Q: What is the target, and where is its site?

A: It is an Smr/MutS family protein from Mesomycoplasma, possibly just one domain. The site covers several strands, neighbouring loops and the N-terminal segment. All structures and binding effects here, however plausible, are computed rather than measured.

Q: The target sequence is MNNNWDRKYTIDLHGQNSDDAIIKLSNALFSFSNNENLDELEIIVGKGTGVLKIFIRDFLEKEGHFFIETEERDSFIVLKNNLKW

The starting antibody Fv is VH: DVQLQESGPSLVKPSQTLSLTCSVTGDSNSIPDWSWIRKFPGNRLEYMGYVDYEGFTYYNPSLKSRISITRDTSKNQYYLDLNSVTTEDTATYYCANLDMSYWGQGTLVTVSA VL: DIVLTQSPATLSVTPGNSVSLSCRASQSVNYNLHWYQQKSHESPRLLIKYLDLRASGIPSRFRGRGRGTRFRLSINSVETEDFGMYFCQQSRKSPRTFGGGTKLEIK

Modelled complex:
Amino acid sequence: MNNNWDRKYTIDLHGQNSDDAIIKLSNALFSFSNNENLDELEIIVGKGTGVLKIFIRDFLEKEGHFFIETEERDSFIVLKNNLKW
Amino acid sequence: DVQLQESGPSLVKPSQTLSLTCSVTGDSNSIPDWSWIRKFPGNRLEYMGYVDYEGFTYYNPSLKSRISITRDTSKNQYYLDLNSVTTEDTATYYCANLDMSYWGQGTLVTVSA
Amino acid sequence: DIVLTQSPATLSVTPGNSVSLSCRASQSVNYNLHWYQQKSHESPRLLIKYLDLRASGIPSRFRGRGRGTRFRLSINSVETEDFGMYFCQQSRKSPRTFGGGTKLEIK
Repeated sequence: MNNNWDRKYTIDLHGQNSDDAIIKLSNALFSFSNNENLDELEIIVGKGTGVLKIFIRDFLEKEGHFFIETEERDSFIVLKNNLKW
Repeated sequence: DVQLQESGPSLVKPSQTLSLTCSVTGDSNSIPDWSWIRKFPGNRLEYMGYVDYEGFTYYNPSLKSRISITRDTSKNQYYLDLNSVTTEDTATYYCANLDMSYWGQGTLVTVSA
Repeated sequence: DIVLTQSPATLSVTPGNSVSLSCRASQSVNYNLHWYQQKSHESPRLLIKYLDLRASGIPSRFRGRGRGTRFRLSINSVETEDFGMYFCQQSRKSPRTFGGGTKLEIK
């Protein structure tokens, strides 16, 4: 999996249970926050289940991250704060 | 870094299948999610579809019955087949990653009798 | 499909001056609006992603802005290397669609 793709880091959580997914996500968010060369973190949750997607959305909201959802990949893209004008 | 190269015939006859290959070199850890895009004469761009890391495909509904996108991850190659072409399929064809942040050089395909 | 309408079709500018290119969407695309540059005989190049985030290596004179259905690309102090085609592109709904482009040319 490509971890540094045009200032973008991608993690793939599809098929994981919620406990394992949160551990991976928390580590990725920490690394993302501390790497000034990254602008985006994409979090792939996969197709065919809504449970993980709802869980990750709730987590990102509660942690206060700015993110957008993508339809094509069933993913979230976390952006560094205050990127909109 | 990542480099993409389209290859295939530059001339295809009407009713035939247009077949192109995208060869990807560079970072071997790339997610194998790749798109095809074409640019018609007159600067109109059309997104054609993609294949994702699990092998699932998405096709633009305008092309759905005619398009096939496949991959060979062992060769890092991605393929476009467009069936039953007409002169209206004359365009420059590009491969790109899913985010369209890396593009190949493009290959002009002319459909003519 | 979401239609993106770019205006003007052609924009003539003297190097050193600033310009603003317009893109209007037929329905809201939220933050999923991107900008590409294509110079003659080159492949498209991503300039701005997700409304206002510059892609790697893009000079700060390029800025994106907008909301909902109305978007603009600003180029401050246009340089001779900036002439070419500019396309907006949305990824909010499938299929992804592009605008018809604005040609930026020397006045």

Numbering is sequential along each chain, and the best design so far is the reference. Consider VH Asp99Trp in CDR-H3. The starting design has no reliable pose, so the aspartate's partners are unknown. Does this raise, lower or preserve binding?

A: It lowers predicted binding. The pose stays uncertain, so contacts cannot explain why.

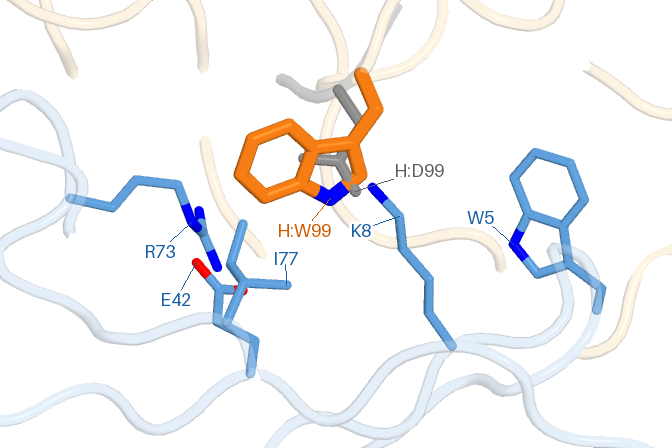
VH Asp99Trp near target Lys8, Glu42 and Arg73, with the old side chain gray, the new one orange and the target blue. These views use one predicted model apiece and draw its polar contacts as dashes; the text follows the consensus of the predictions, so the two can differ.

Q: VL Leu53 and Arg96 also lack known partners. Does VL Leu53Phe/Arg96Leu bind more poorly, as my colleague thinks?

A: Yes, according to the prediction. It adds an aromatic ring and removes a charge, but no dependable pose shows which matters.

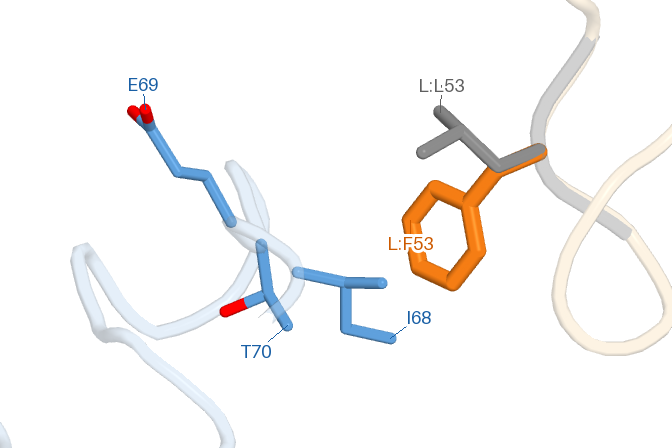
VL Leu53Phe near target Ile68, Glu69 and Thr70, with the old binder laid onto the new pose.

Q: How does VH Asn97Pro with VL Ser94Asp, again at positions without established contacts, alter recognition?

A: Predicted recognition worsens. Proline restricts the backbone and aspartate adds charge, but with the pose unresolved, neither can be blamed.

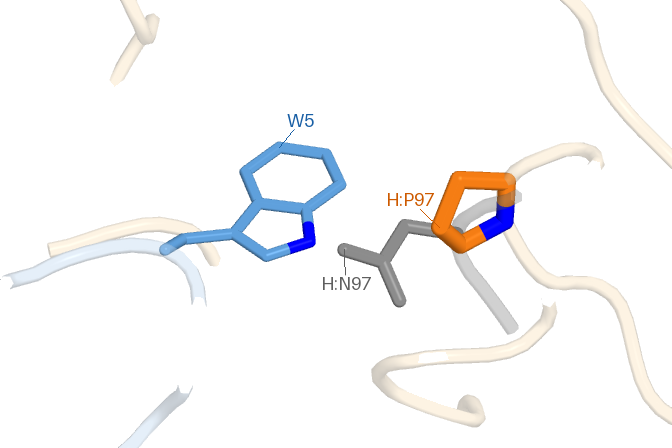
VH Asn97Pro beside target Trp5.

Q: Consider VH Ile31Arg with VL Leu53Met, whose original contacts are likewise unknown. Does binding rise, fall or hold?

A: Predicted binding rises, and this becomes the reference. A credible pose appears, with VL Met53 against target Asp39, Leu79 and Asn81, while VH Arg31 finds no consistent partner. Flexible methionine may fit that mixed surface well, though the two replacements share the credit.

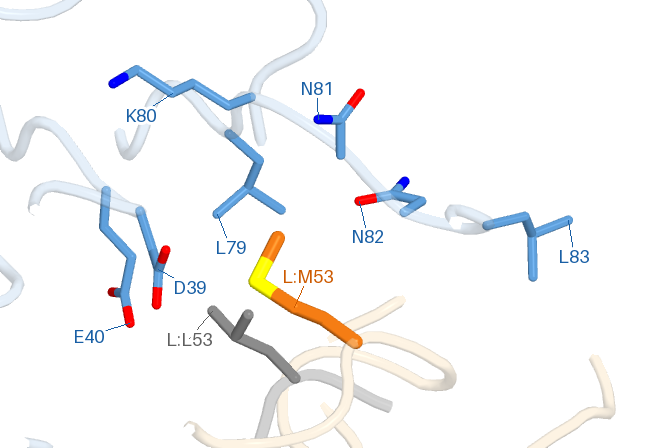
VL Leu53Met among target Asp39, Leu79 and Asn81.

Q: VH Tyr58 rests on target Glu72, and VH Tyr102 on target Trp5. Is my colleague right that VH Tyr58His/Tyr102Asp binds more poorly?

A: Yes, the prediction is weaker, and the pose becomes unreliable. Aspartate is probably a poor substitute for a ring against tryptophan, although the histidine may also contribute.

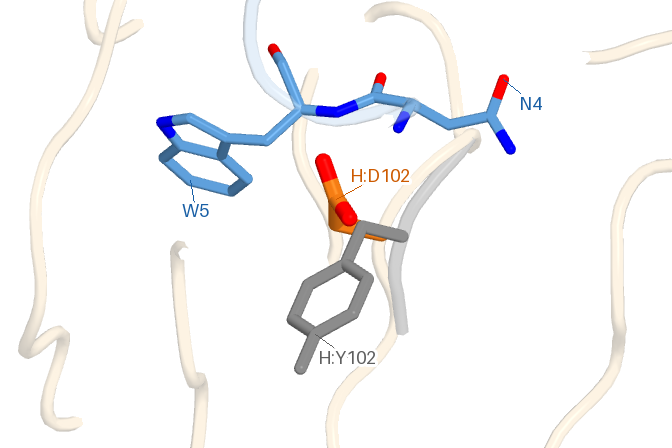
VH Tyr102Asp near target Asn4 and Trp5, with the variant laid onto the earlier pose.

Q: VL Tyr31 lies against target Phe66 and Ile68. How does VL Tyr31Met alter recognition?

A: Predicted recognition is about unchanged, so the reference stays. Methionine covers the same two residues, suggesting that this hydrophobic patch can accept a nonaromatic partner.

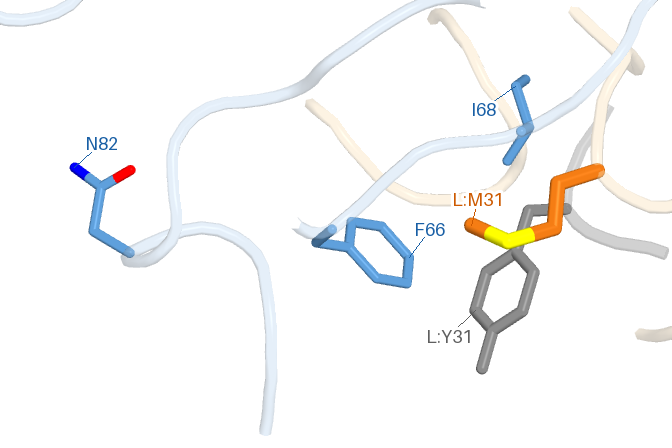
VL Tyr31Met against target Phe66 and Ile68.

Q: Consider VH Ser101Tyr. The serine hydrogen-bonds to the backbone of target Asn4. What happens to binding?

A: It is predicted to strengthen, and the replacement is kept. The tyrosine lies against target Asp6, Lys8 and Glu40 and hydrogen-bonds to Glu40. Its ring and hydroxyl probably suit these charged residues by offering both packing and a polar bond. The pose also shifts, adding hydrogen bonds from VH Tyr53 to target Asp12 and between the backbones of VL Arg92 and target Glu71.

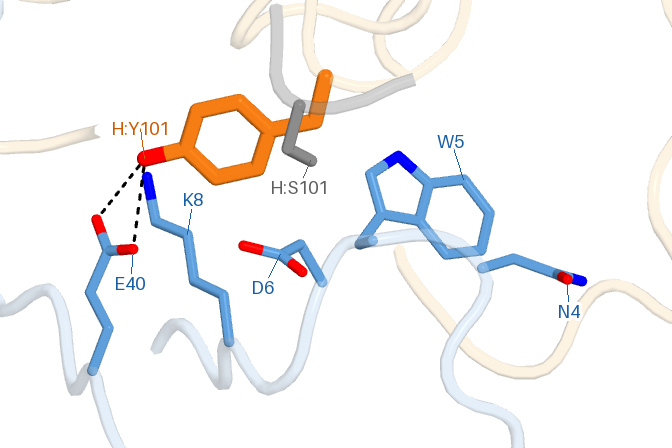
VH Ser101Tyr among target Asn4, Asp6, Lys8 and Glu40.

Q: VH Glu54 sits near the like-charged target Asp12, and VL Asp52 grazes target Leu83 and Lys84. Does VH Glu54Arg with VL Asp52Asn bind more poorly, as my colleague expects?

A: No, predicted binding is comparable, and neither is kept. VH Arg54 forms a salt bridge with target Asp12 and leans on His14, while VL Asn52 meets target Leu83. The contacts look better, but an exposed salt bridge may barely repay the cost of displacing water.

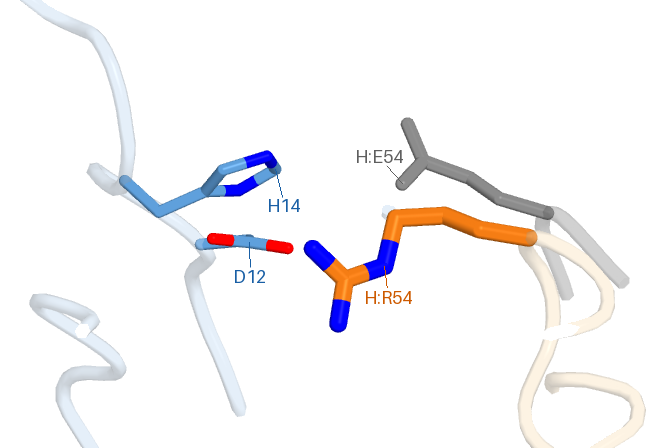
VH Glu54Arg beside target Asp12 and His14.

Q: VL Arg92 makes backbone hydrogen bonds with target Glu71 and Glu72, and VL Asp52 still grazes the target's tail. How does VL Asp52Asn/Arg92Tyr alter recognition?

A: It worsens in the prediction. VL Tyr92 keeps those bonds and rests on target Thr70 and Glu71, while VL Asn52 only brushes target Lys84 and Trp85. Packing is lost between VH Tyr101 and target Glu40, and between VL Tyr31 and target Phe66, which may explain the decline.

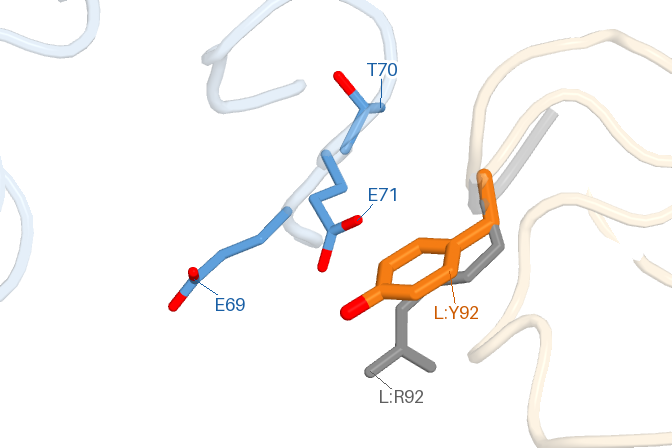
VL Arg92Tyr beside target Glu69, Thr70 and Glu71.

Q: Consider VL Lys49Glu/Tyr50Trp. The framework lysine forms salt bridges with target Asp6, Asp39 and Glu40. The tyrosine hydrogen-bonds to Glu40 and packs against it and target Ile68, Ile77 and Leu79. Does binding rise, fall or hold?

A: Predicted binding falls sharply, and no trustworthy pose remains. Glutamate would face three acidic residues, while tryptophan is bulkier and lacks the hydroxyl. Either could be responsible.

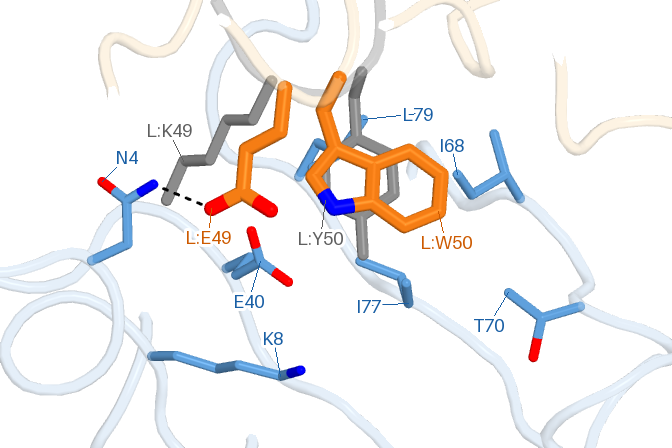
VL Lys49Glu/Tyr50Trp near target Glu40, Ile68, Ile77 and Leu79.

Q: VH Asn29 only skims target Met1 and Asn2, while VL Tyr50 has the contacts just described. Is my colleague right that VH Asn29Ala with VL Tyr50Pro binds more poorly?

A: Yes, far more poorly by prediction, again without a reliable pose. Proline is the likelier cause, since it removes both ring and hydroxyl and constrains the loop, but it is not tested alone.

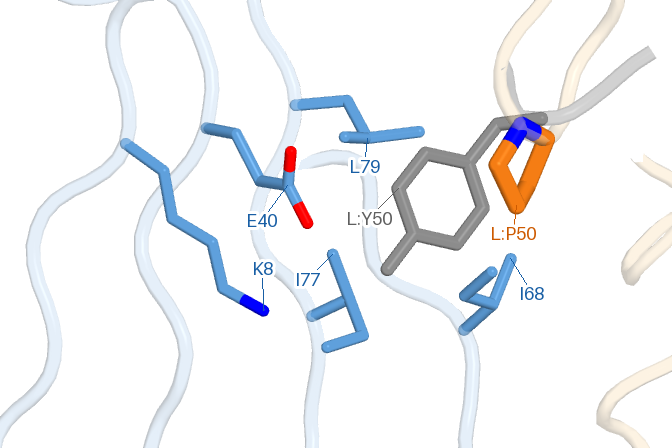
VL Tyr50Pro near target Glu40, Ile68, Ile77 and Leu79, with the variant laid onto the earlier pose.

Q: VH Leu98 packs against target Arg73, and VL Asn32 lightly touches target Ile68, Glu69 and Thr70. How does VH Leu98Arg with VL Asn32Ala alter recognition?

A: Predicted recognition improves greatly, making this the reference. VH Arg98 forms a salt bridge with target Glu42, despite the nearby positive charges of target Lys8 and Arg73. VL Ala32 makes little contact. VH Tyr50 now packs against target Glu72 and Arg73 and hydrogen-bonds to the latter. Pairing with Glu42 plausibly helps, especially as VH Asp99 sits close to that acid, but the smaller alanine may also ease the fit.

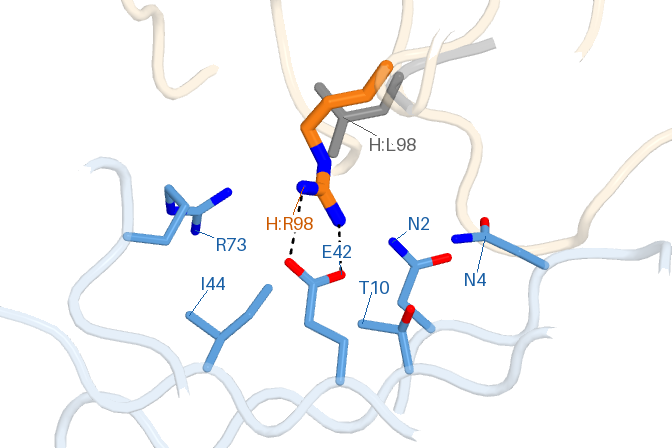
VH Leu98Arg near target Glu42, Ile44 and Arg73.

Q: Consider VL Tyr31Met/Arg92Tyr. The tyrosine covers target Phe66 and Ile68, and the arginine hydrogen-bonds to the backbone at target Glu69 and Glu71. What happens to binding?

A: Predicted binding drops. VL Met31 keeps its partners, and VL Tyr92 packs against target Thr70 and Glu71 and bonds to Glu71 and Glu72. However, VH Tyr50 loses its hold on target Glu72 and Arg73, which may outweigh those local gains.

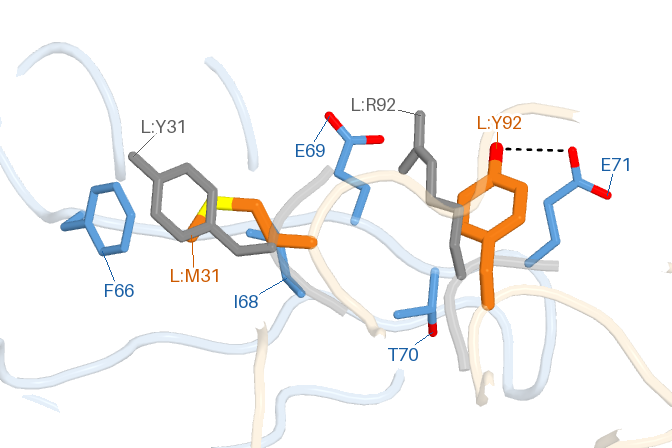
VL Tyr31Met/Arg92Tyr near target Phe66, Ile68, Thr70 and Glu71.

Q: VH Glu54 remains near target Asp12, and VH Met100 has no consistent partner. My colleague expects VH Glu54Arg/Met100Gly to bind more poorly. Does it?

A: No, computed binding is similar, and the reference stays. VH Arg54 again pairs with target Asp12 and now touches Ile44, but it also approaches the like-charged Arg73. The glycine makes no lasting contact. The pose shifts, and target Arg73 trades VH Tyr50 and Phe56 for a salt bridge with VH Asp33, so gains and losses may cancel.

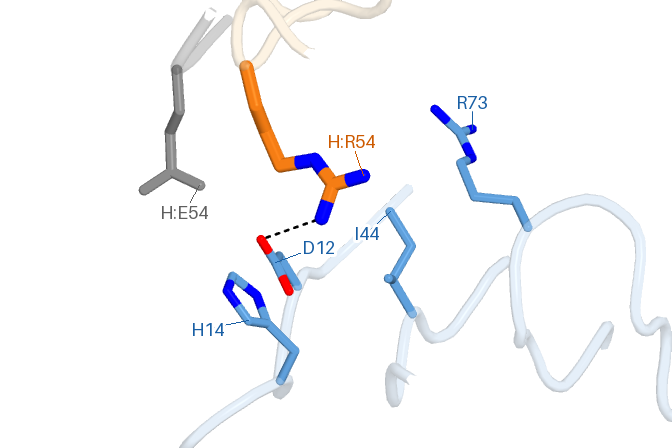
VH Glu54Arg among target Asp12, His14, Ile44 and Arg73.

Q: How does VL Arg92Tyr alone alter recognition, given the arginine's bonds to the backbone of target Glu69 and Glu71?

A: Predicted recognition is essentially unchanged, so it is not kept. Tyrosine rests on Glu69 and preserves the backbone bond with Glu71, which needs no particular side chain. The earlier drop with VL Tyr31Met therefore seems to involve the methionine, alone or in combination.

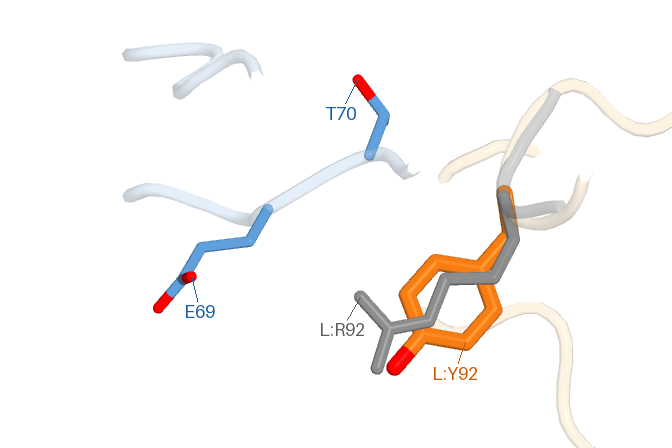
VL Arg92Tyr beside target Glu69 and Thr70.

Q: Which design is best overall?

A: The one carrying VH Ile31Arg/Leu98Arg/Ser101Tyr and VL Asn32Ala/Leu53Met. It has a confident modelled interface and far better predicted binding than the start.

Its sequence is VH: DVQLQESGPSLVKPSQTLSLTCSVTGDSNSRPDWSWIRKFPGNRLEYMGYVDYEGFTYYNPSLKSRISITRDTSKNQYYLDLNSVTTEDTATYYCANRDMYYWGQGTLVTVSA VL: DIVLTQSPATLSVTPGNSVSLSCRASQSVNYALHWYQQKSHESPRLLIKYLDMRASGIPSRFRGRGRGTRFRLSINSVETEDFGMYFCQQSRKSPRTFGGGTKLEIK

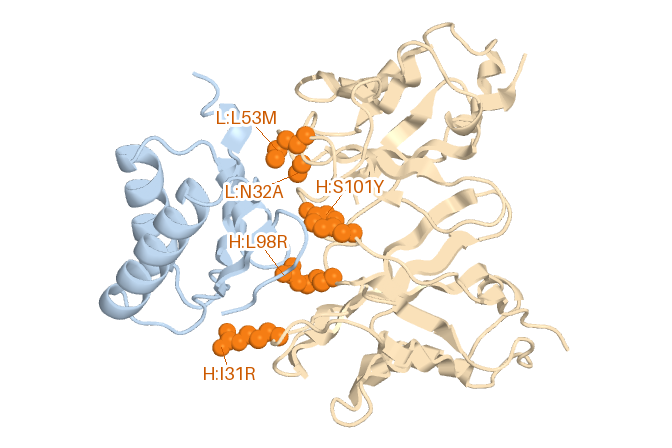
The final complex, with the target pale blue, the binder pale orange and side chains that differ from the start as orange spheres.

Q: What does this target want from a binder?

A: The predictions favor positive charges facing its acidic residues: VL Lys49 at target Asp39 and Glu40, VH Arg98 at Glu42, and VL Arg96 at Glu72. Conversely, VH Asp99 and Asp52 pair with target Lys8 and Arg73.

They also favor tyrosines that both pack and hydrogen-bond: VL Tyr50 and VH Tyr101 at target Glu40, and VH Tyr50 at target Arg73. Hydrophobic surfaces want cover, with VH Tyr102 on target Trp5, VL Tyr31 on Phe66 and Ile68, and VL Tyr50 and Met53 around Leu79.

VH position 54 and VL position 92 look more tolerant, and extra contacts there bring no clear predicted gain. Although the evidence comes from paired replacements, it argues against an acid at VL 49 or VH 102, against tryptophan or proline at VL 50, and against combining individually tolerated replacements without checking the rest of the interface.